# Nanobody variants against a glutaredoxin

The target is a glutaredoxin from Gammaproteobacteria, or possibly one domain of it.

Target sequence: MAKIEIYTKHYCPHCKAAKHTLKRLGLTYREIEVSDNPTRLNEMKNRSQRRTVPQIFVGDHHVGGNDDLVASIRSGNFEQILERQGITHNAK

Starting nanobody, numbered sequentially rather than by an antibody scheme: QLQLVESGGGLVQAGGSMRLSCAASGTIDIYAMGWHRQAPGKQRELVAKILDEYTRYDDSVKGRFTISRDNTKNTVYLQMNSLKVEDTAVYYCAAADGFFGRPAYWGQGTQVTVSS

In silico complex, binder last:
Amino acid sequence: MAKIEIYTKHYCPHCKAAKHTLKRLGLTYREIEVSDNPTRLNEMKNRSQRRTVPQIFVGDHHVGGNDDLVASIRSGNFEQILERQGITHNAK
Amino acid sequence: QLQLVESGGGLVQAGGSMRLSCAASGTIDIYAMGWHRQAPGKQRELVAKILDEYTRYDDSVKGRFTISRDNTKNTVYLQMNSLKVEDTAVYYCAAADGFFGRPAYWGQGTQVTVSS
Repeated sequence: MAKIEIYTKHYCPHCKAAKHTLKRLGLTYREIEVSDNPTRLNEMKNRSQRRTVPQIFVGDHHVGGNDDLVASIRSGNFEQILERQGITHNAK
Repeated sequence: QLQLVESGGGLVQAGGSMRLSCAASGTIDIYAMGWHRQAPGKQRELVAKILDEYTRYDDSVKGRFTISRDNTKNTVYLQMNSLKVEDTAVYYCAAADGFFGRPAYWGQGTQVTVSS
């Protein structure tokens, strides 16, 4: 079961960038498209406290948007988030 | 299938340097490339990995080892500086589908022996 979720809209370059990054990392994710879905949009706003897409979650942990995702990968924080949420990511 | 061949291992004194190379039989730009090592009586462990601009190192080698790649030559490198006796191991090149994926392809390994 995928523990990674990304909220997206139609015509969203940052959403495309974030999805591309997740694929390059070898991670499965569930896309939640909110363009014509007020219920899912309100869900995103309540979970993230943000109004814009993309919004990325690992389990219940809010990573943020595309810039937040990239920054967390570069700092090594994203790897720690994956570990805390029980997502296997590399052999030791 | 992708074949990986390591080279550059051998005997080196503690404090010395060594560079490992891994030649791939095909394009590597789609793979996360990495180095793993297995010391006697231990499990194989990740040393370093690289995908695009993202790199990761085991804490024990951080600041001493540098992974790099040349996609035009289908080759991955591990520059090892300030070598310690505990770095003694068989070093394996690996390729994975994605930065956090499990390795799908492995080389045969190259022995690195660090003498005191």

All structures and binding outcomes here are computed predictions, and none has been measured.

## Trial 1

Q: What does p.Phe100Ser, in the binder's CDR3 loop, do to the starting design?

A: It is predicted to weaken binding. Phe100 nestles among target Leu25, Leu27, Phe78, Glu79, Leu82 and His89, while the serine variant cannot be placed reliably. Serine is probably too small and polar for this largely hydrophobic patch. The starting design remains the parent, meaning the best design so far.

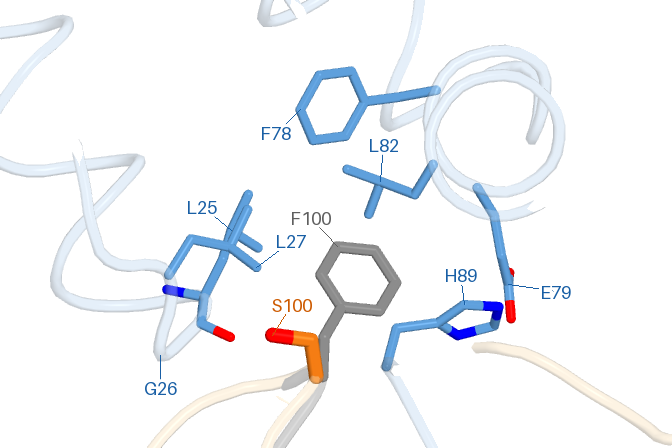
The p.Phe100Ser swap overlaid on the parent's pose, with the old side chain gray, the new one orange, and target Leu25, Leu27, Phe78 and Leu82 blue. Only one of the repeated predictions is pictured each time, with dashes for its possible hydrogen bonds; only those that persist from model to model count as bonds in the text.

## Trial 2

Q: How does the CDR3 pair p.Phe100Glu/p.Arg102Lys fare?

A: Predicted binding is weaker, and the parent stays. Binder Arg102 has no consistent partner to lose, but Phe100 does, and the variant finds no dependable pose. A carboxylate among the target's leucines could be costly, though the two swaps cannot be judged separately.

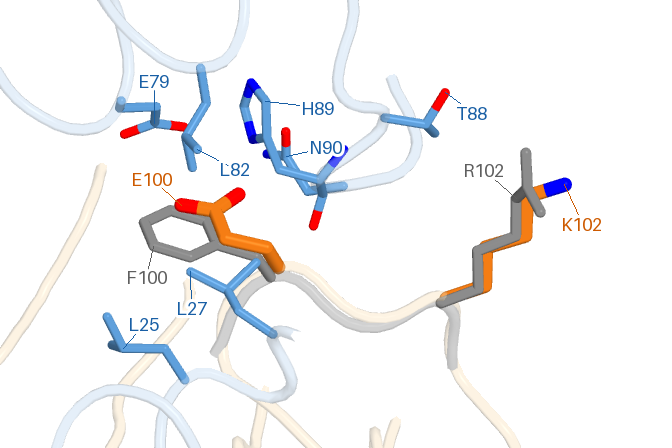
The p.Phe100Glu/p.Arg102Lys swaps overlaid on the parent's pose, near target Leu25, Glu79, Leu82 and His89.

## Trial 3

Q: What happens when p.Tyr54Arg puts a positive charge in CDR2?

A: The swap is computed to be unfavorable and is dropped. Tyr54 lies against target Ile73 and Arg74, whereas the arginine variant's placement is uncertain. Losing the flat ring and bringing a like charge toward Arg74 may both contribute.

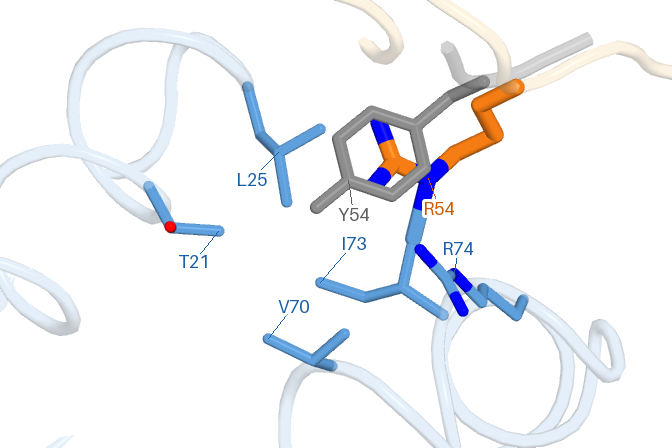
The p.Tyr54Arg swap beside target Thr21, Val70, Ile73 and Arg74.

## Trial 4

Q: How does arginine do in CDR3, as p.Phe99Arg?

A: It is predicted to weaken binding, so Phe99 stays. In the parent, this residue rests on target Leu25 and makes backbone-to-backbone hydrogen bonds with target Arg24 and Leu25. The variant yields no trustworthy pose. Arginine has the same backbone groups, which suggests that the ring helps hold them in place.

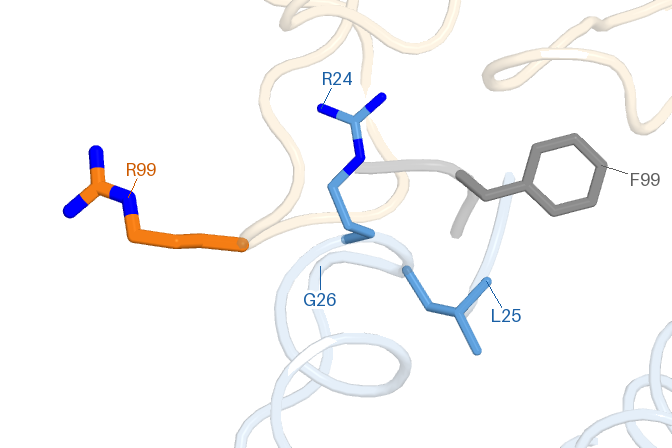
The p.Phe99Arg swap overlaid on the parent's pose, with target Arg24, Leu25 and Gly26.

## Trial 5

Q: What is the effect of a branched side chain in CDR3, with p.Phe100Thr?

A: Predicted binding is weaker, and the swap is set aside. The phenyl ring reaches from target Leu25 and Leu27 to Phe78 and Leu82, but threonine leaves the complex poorly defined. Its extra methyl group, compared with serine, seems a poor substitute for that broad surface.

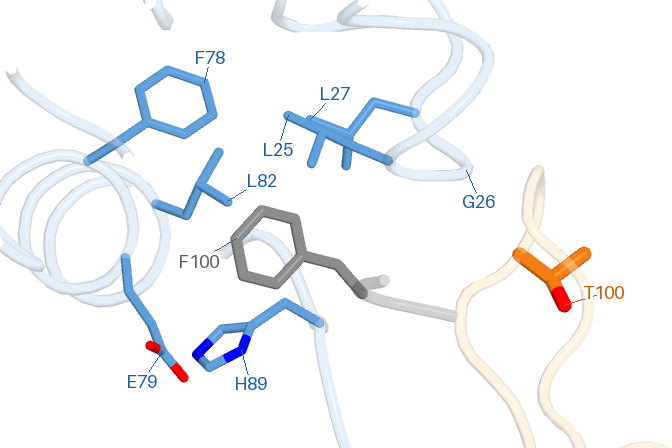
The p.Phe100Thr swap overlaid on the parent's pose, among target Leu25, Leu27, Phe78 and Leu82.

## Trial 6

Q: What comes of trading a CDR2 charge for a ring, with p.Glu53Phe?

A: This is computed to be unfavorable, leaving the parent in place. Glu53 forms a salt bridge with target Arg74, and the variant has no reliable docking position. Either the lost charge or the added bulk could be responsible; this trial alone cannot distinguish them.

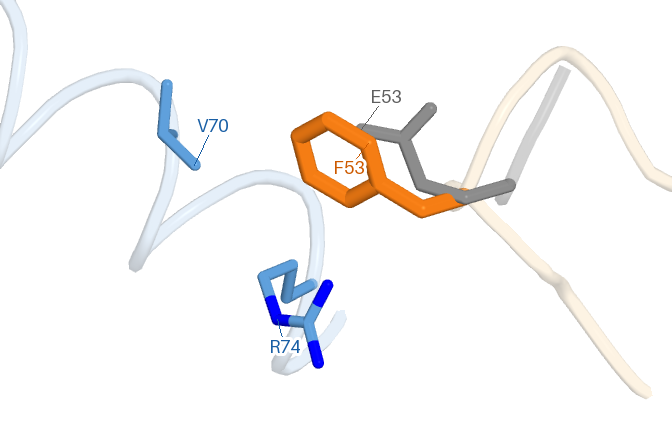
The p.Glu53Phe swap near target Val70 and Arg74.

## Trial 7

Q: How does a different CDR3 ring perform, in p.Phe100His?

A: Histidine is predicted to weaken binding and is not kept. Where Phe100 sits among target Leu25, Leu27, Phe78 and Leu82, no contacts can be assigned with confidence to His100. Aromatic character alone appears insufficient, perhaps because imidazole is smaller and much more polar than a phenyl ring.

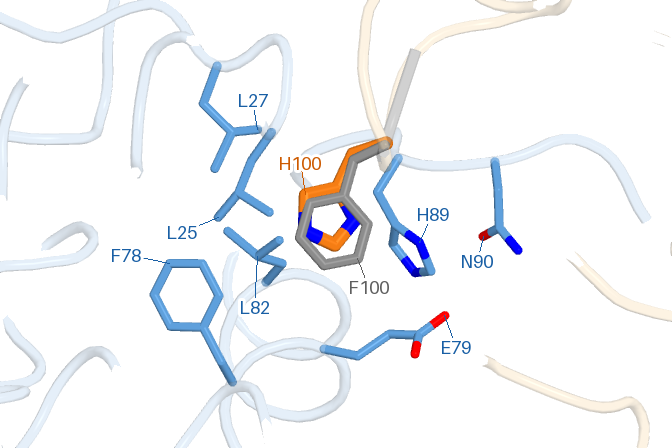
The p.Phe100His swap overlaid on the parent's pose, with target Leu25, Leu27, Phe78 and Leu82.

## Trial 8

Q: What does an aliphatic side chain do in CDR2, with p.Glu53Ile?

A: Predicted binding is about the same, so the parent keeps Glu53. The salt bridge to target Arg74 gives way to packing against that residue, and binder Ile30 gains a backbone hydrogen bond to target Arg24. The charge at position 53 thus looks dispensable, making shape the likelier problem with phenylalanine.

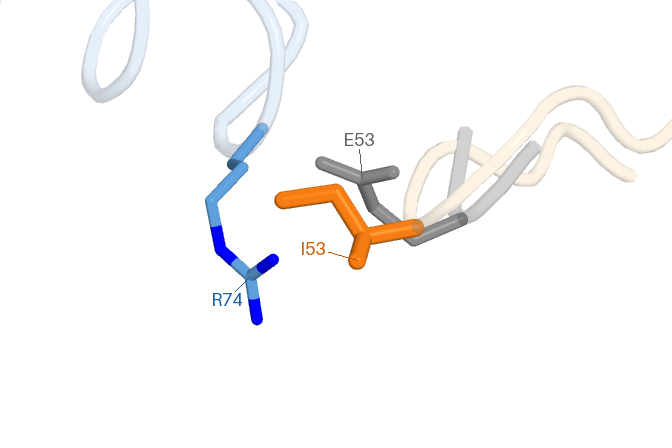
The p.Glu53Ile swap next to target Arg74.

## Trial 9

Q: What follows from lengthening a CDR2 acid, with p.Asp52Glu?

A: The swap is computed to be unfavorable, and Asp52 remains. Aspartate forms a salt bridge with target Arg24, while the glutamate variant does not settle into a convincing pose. Since the charge is unchanged, the pairing probably depends on reach and geometry, which an extra methylene can upset.

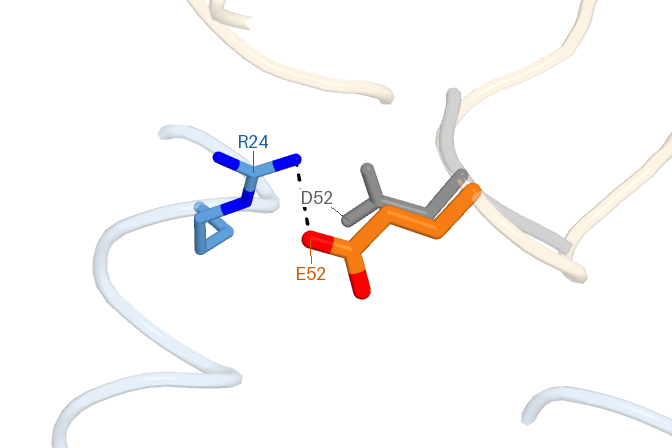
The p.Asp52Glu swap next to target Arg24.

## Trial 10

Q: How does exchanging basic residues in CDR2, p.Arg56Lys, turn out?

A: It is computed to be roughly neutral, and the parent is unchanged. Arg56 lies against target Glu79, forms a salt bridge with it, and hydrogen-bonds to the backbone of target Ile73. Lysine retains only the salt bridge, suggesting that charge is the main contribution here.

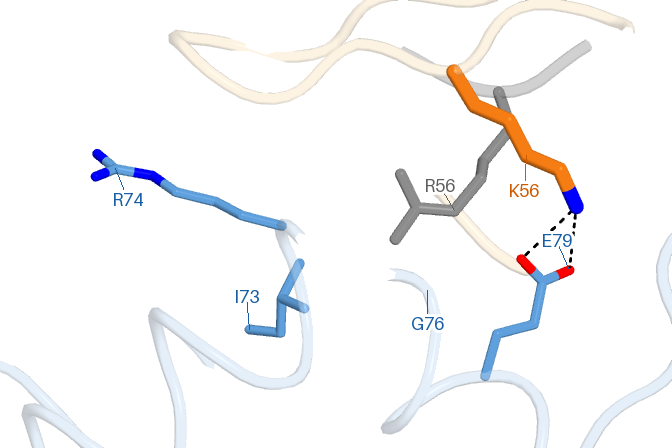
The p.Arg56Lys swap with target Ile73, Arg74, Gly76 and Glu79.

## Trial 11

Q: What does p.Glu53Tyr do in CDR2?

A: Predicted binding is weaker, so the swap is discarded. Tyrosine cannot reproduce the salt bridge from Glu53 to target Arg74, and its own contacts are uncertain. With isoleucine tolerated and both aromatic residues disfavored, a bulky ring seems to fit this position poorly.

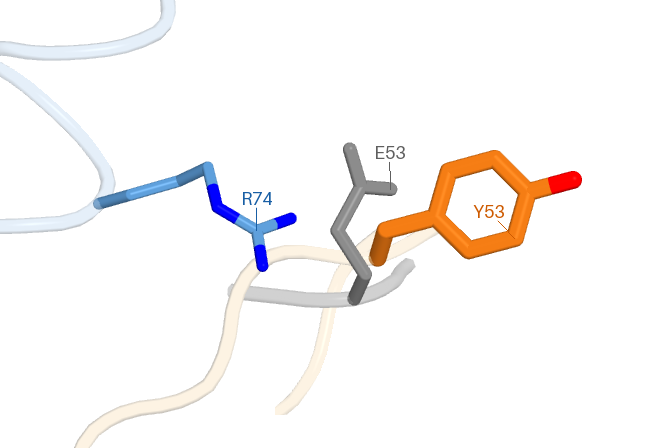
The p.Glu53Tyr swap beside target Arg74.

## Trial 12

Q: What happens when p.Tyr54Phe removes a hydroxyl from CDR2?

A: This is predicted to strengthen binding, and the variant becomes the parent. Phe54 keeps the ring's contacts with target Ile73 and Arg74 and also reaches Val70. A fully nonpolar ring may suit this helical surface because it has no hydroxyl to pull away from water.

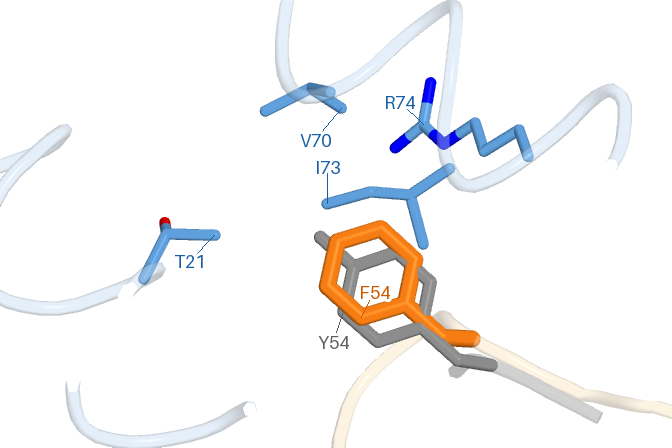
The p.Tyr54Phe swap among target Thr21, Val70, Ile73 and Arg74.

## Trial 13

Q: What does adding a methyl group to CDR3, p.Gly101Ala, do?

A: Predicted binding hardly changes, and the swap is not carried forward. Like glycine, alanine only grazes target Leu25 and Asn90, so it probably adds little useful surface. A new contact between binder Leu46 and target Lys92 brings no evident benefit.

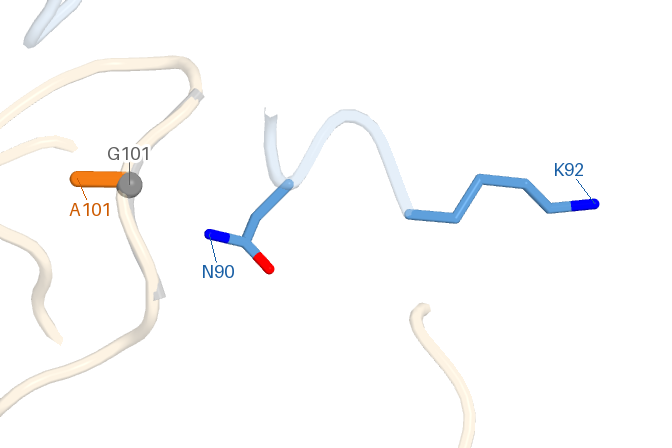
The p.Gly101Ala swap near target Asn90 and Lys92.

## Trial 14

Q: And a long, charged side chain at the same position, p.Gly101Arg?

A: It is computed to be favorable, and Arg101 joins Phe54 in the parent. Glycine merely brushes target Leu25 and Asn90, whereas arginine lies against Gly26 and Ala91 in the target's loops. Its reach is a plausible reason, as no salt bridge appears. Binder Phe54 loses its contact with target Val70, which therefore seems inessential.

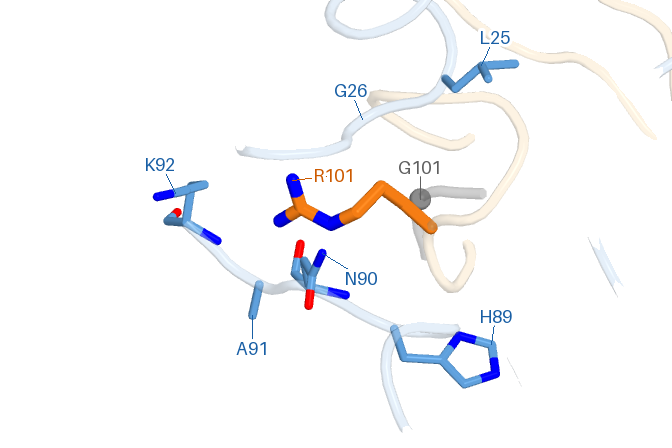
The p.Gly101Arg swap with target Leu25, Gly26, Asn90, Ala91 and Lys92.

## Trial 15

Q: How does p.Phe54His/p.Phe99Leu, spanning CDR2 and CDR3, compare with the parent?

A: Predicted binding is far weaker, and neither swap is kept. In the parent, Phe54 touches target Thr21, Ile73 and Arg74, while Phe99 rests on target Leu25 and bonds to the backbone there and at Arg24. The variant cannot be positioned with any certainty. Replacing both phenyl rings probably erodes hydrophobic packing, but each swap's share is unknown.

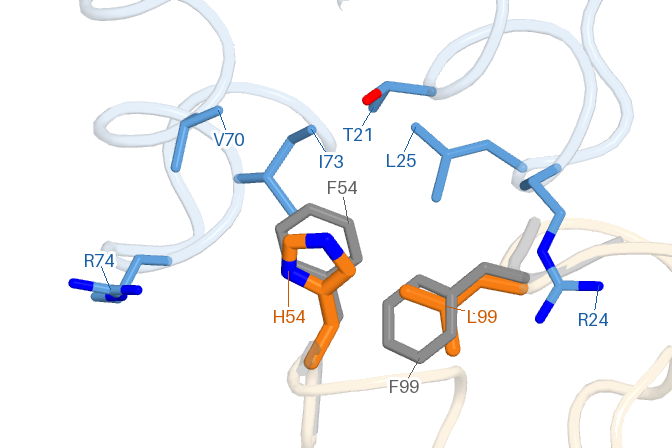
The p.Phe54His/p.Phe99Leu swaps with target Thr21, Arg24, Leu25, Ile73 and Arg74.

## Trial 16

Q: What results from altering charges in CDR1 and CDR3, with p.Asp29Ser/p.Arg102Glu?

A: The pair is computed to be about neutral, so the parent stands. Ser29 preserves the hydrogen bond from Asp29 to target Arg24, which uses the binder's backbone. Position 102 shifts from target His89 to Asn90, and binder Phe54 regains target Val70. Neither original charge looks critical, although opposing effects could cancel.

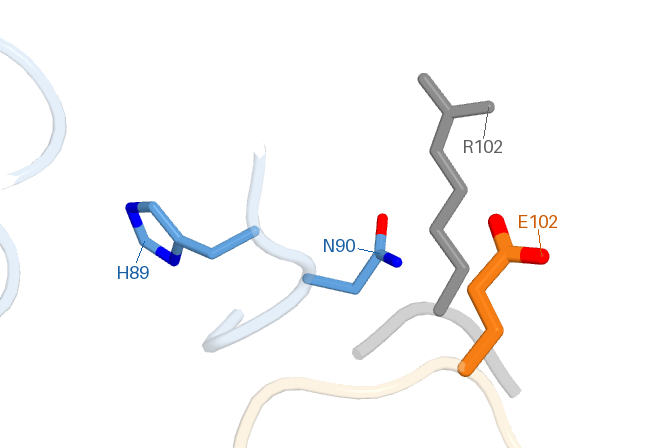
The p.Arg102Glu swap near target His89 and Asn90.

## Trial 17

Q: What happens when p.Phe100Tyr adds a hydroxyl to CDR3?

A: Predicted binding is stronger, and Tyr100 enters the parent. Like phenylalanine, it makes a backbone-to-backbone hydrogen bond with target Leu25 and sits against Leu25, Leu27, Phe78, Glu79 and Leu82. Keeping the six-membered ring likely preserves the fit, but the unchanged contacts do not explain the gain.

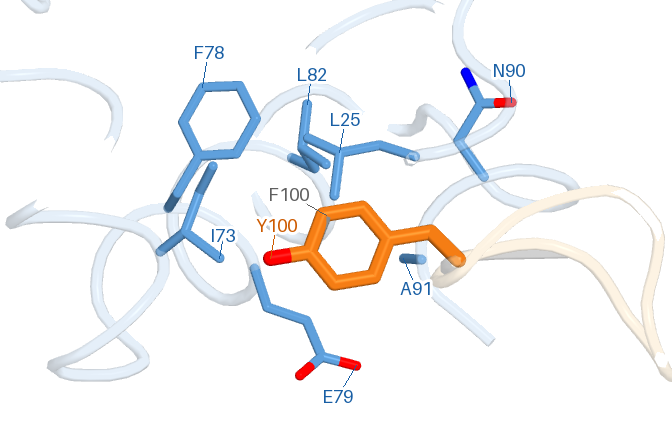
The p.Phe100Tyr swap among target Leu25, Phe78, Glu79 and Leu82.

## Trial 18

Q: How does p.Asp29Ser/p.Arg56Lys, in CDR1 and CDR2, fare on this parent?

A: The pair is predicted to strengthen binding and is carried forward. Position 29 keeps its backbone hydrogen bond to target Arg24, and position 56 its salt bridge with target Glu79, so the contacts offer no explanation. Each swap also appears in a neutral trial on an earlier parent, and neither can take the credit alone.

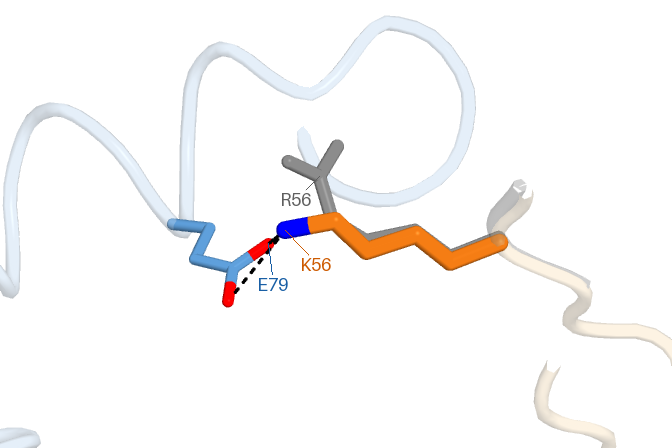
The p.Arg56Lys swap beside target Glu79.

## The resulting design and what the target wants

The best design overall is p.Asp29Ser/p.Tyr54Phe/p.Arg56Lys/p.Phe100Tyr/p.Gly101Arg. Its predicted binding is far stronger than that of the start, and its interface is modelled with confidence.

Final sequence: QLQLVESGGGLVQAGGSMRLSCAASGTISIYAMGWHRQAPGKQRELVAKILDEFTKYDDSVKGRFTISRDNTKNTVYLQMNSLKVEDTAVYYCAAADGFYRRPAYWGQGTQVTVSS

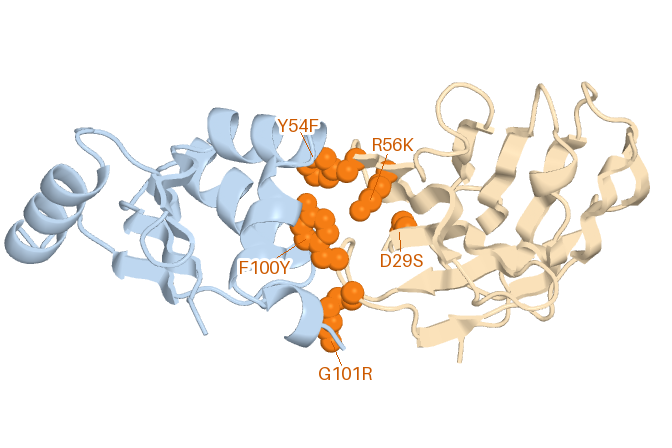
The whole final complex, with the target pale blue, the binder pale orange, and side chains that differ from the start as orange spheres.

The predictions favor an interface built on aromatic residues at binder positions 54, 99 and 100. Position 100 prefers tyrosine, then phenylalanine, against target Leu25, Leu27, Phe78 and Leu82. Phenylalanine suits position 99, whose backbone pairs with target Arg24 and Leu25, and also position 54, against target Thr21, Ile73 and Arg74.

Around these rings, the predictions favor the short acid Asp52 opposite target Arg24, a positive residue at 56 opposite target Glu79, and the long side chain of Arg101 by target Gly26, despite the like charge of target Lys92 nearby. Binder Leu51 also rests on target Arg24, while positions 29 and 30 engage it through their backbones.

The choices predicted to weaken binding, and so best avoided, are small polar residues or histidine at 100, arginine at 54 or 99, a longer acid at 52, and phenylalanine or tyrosine at 53.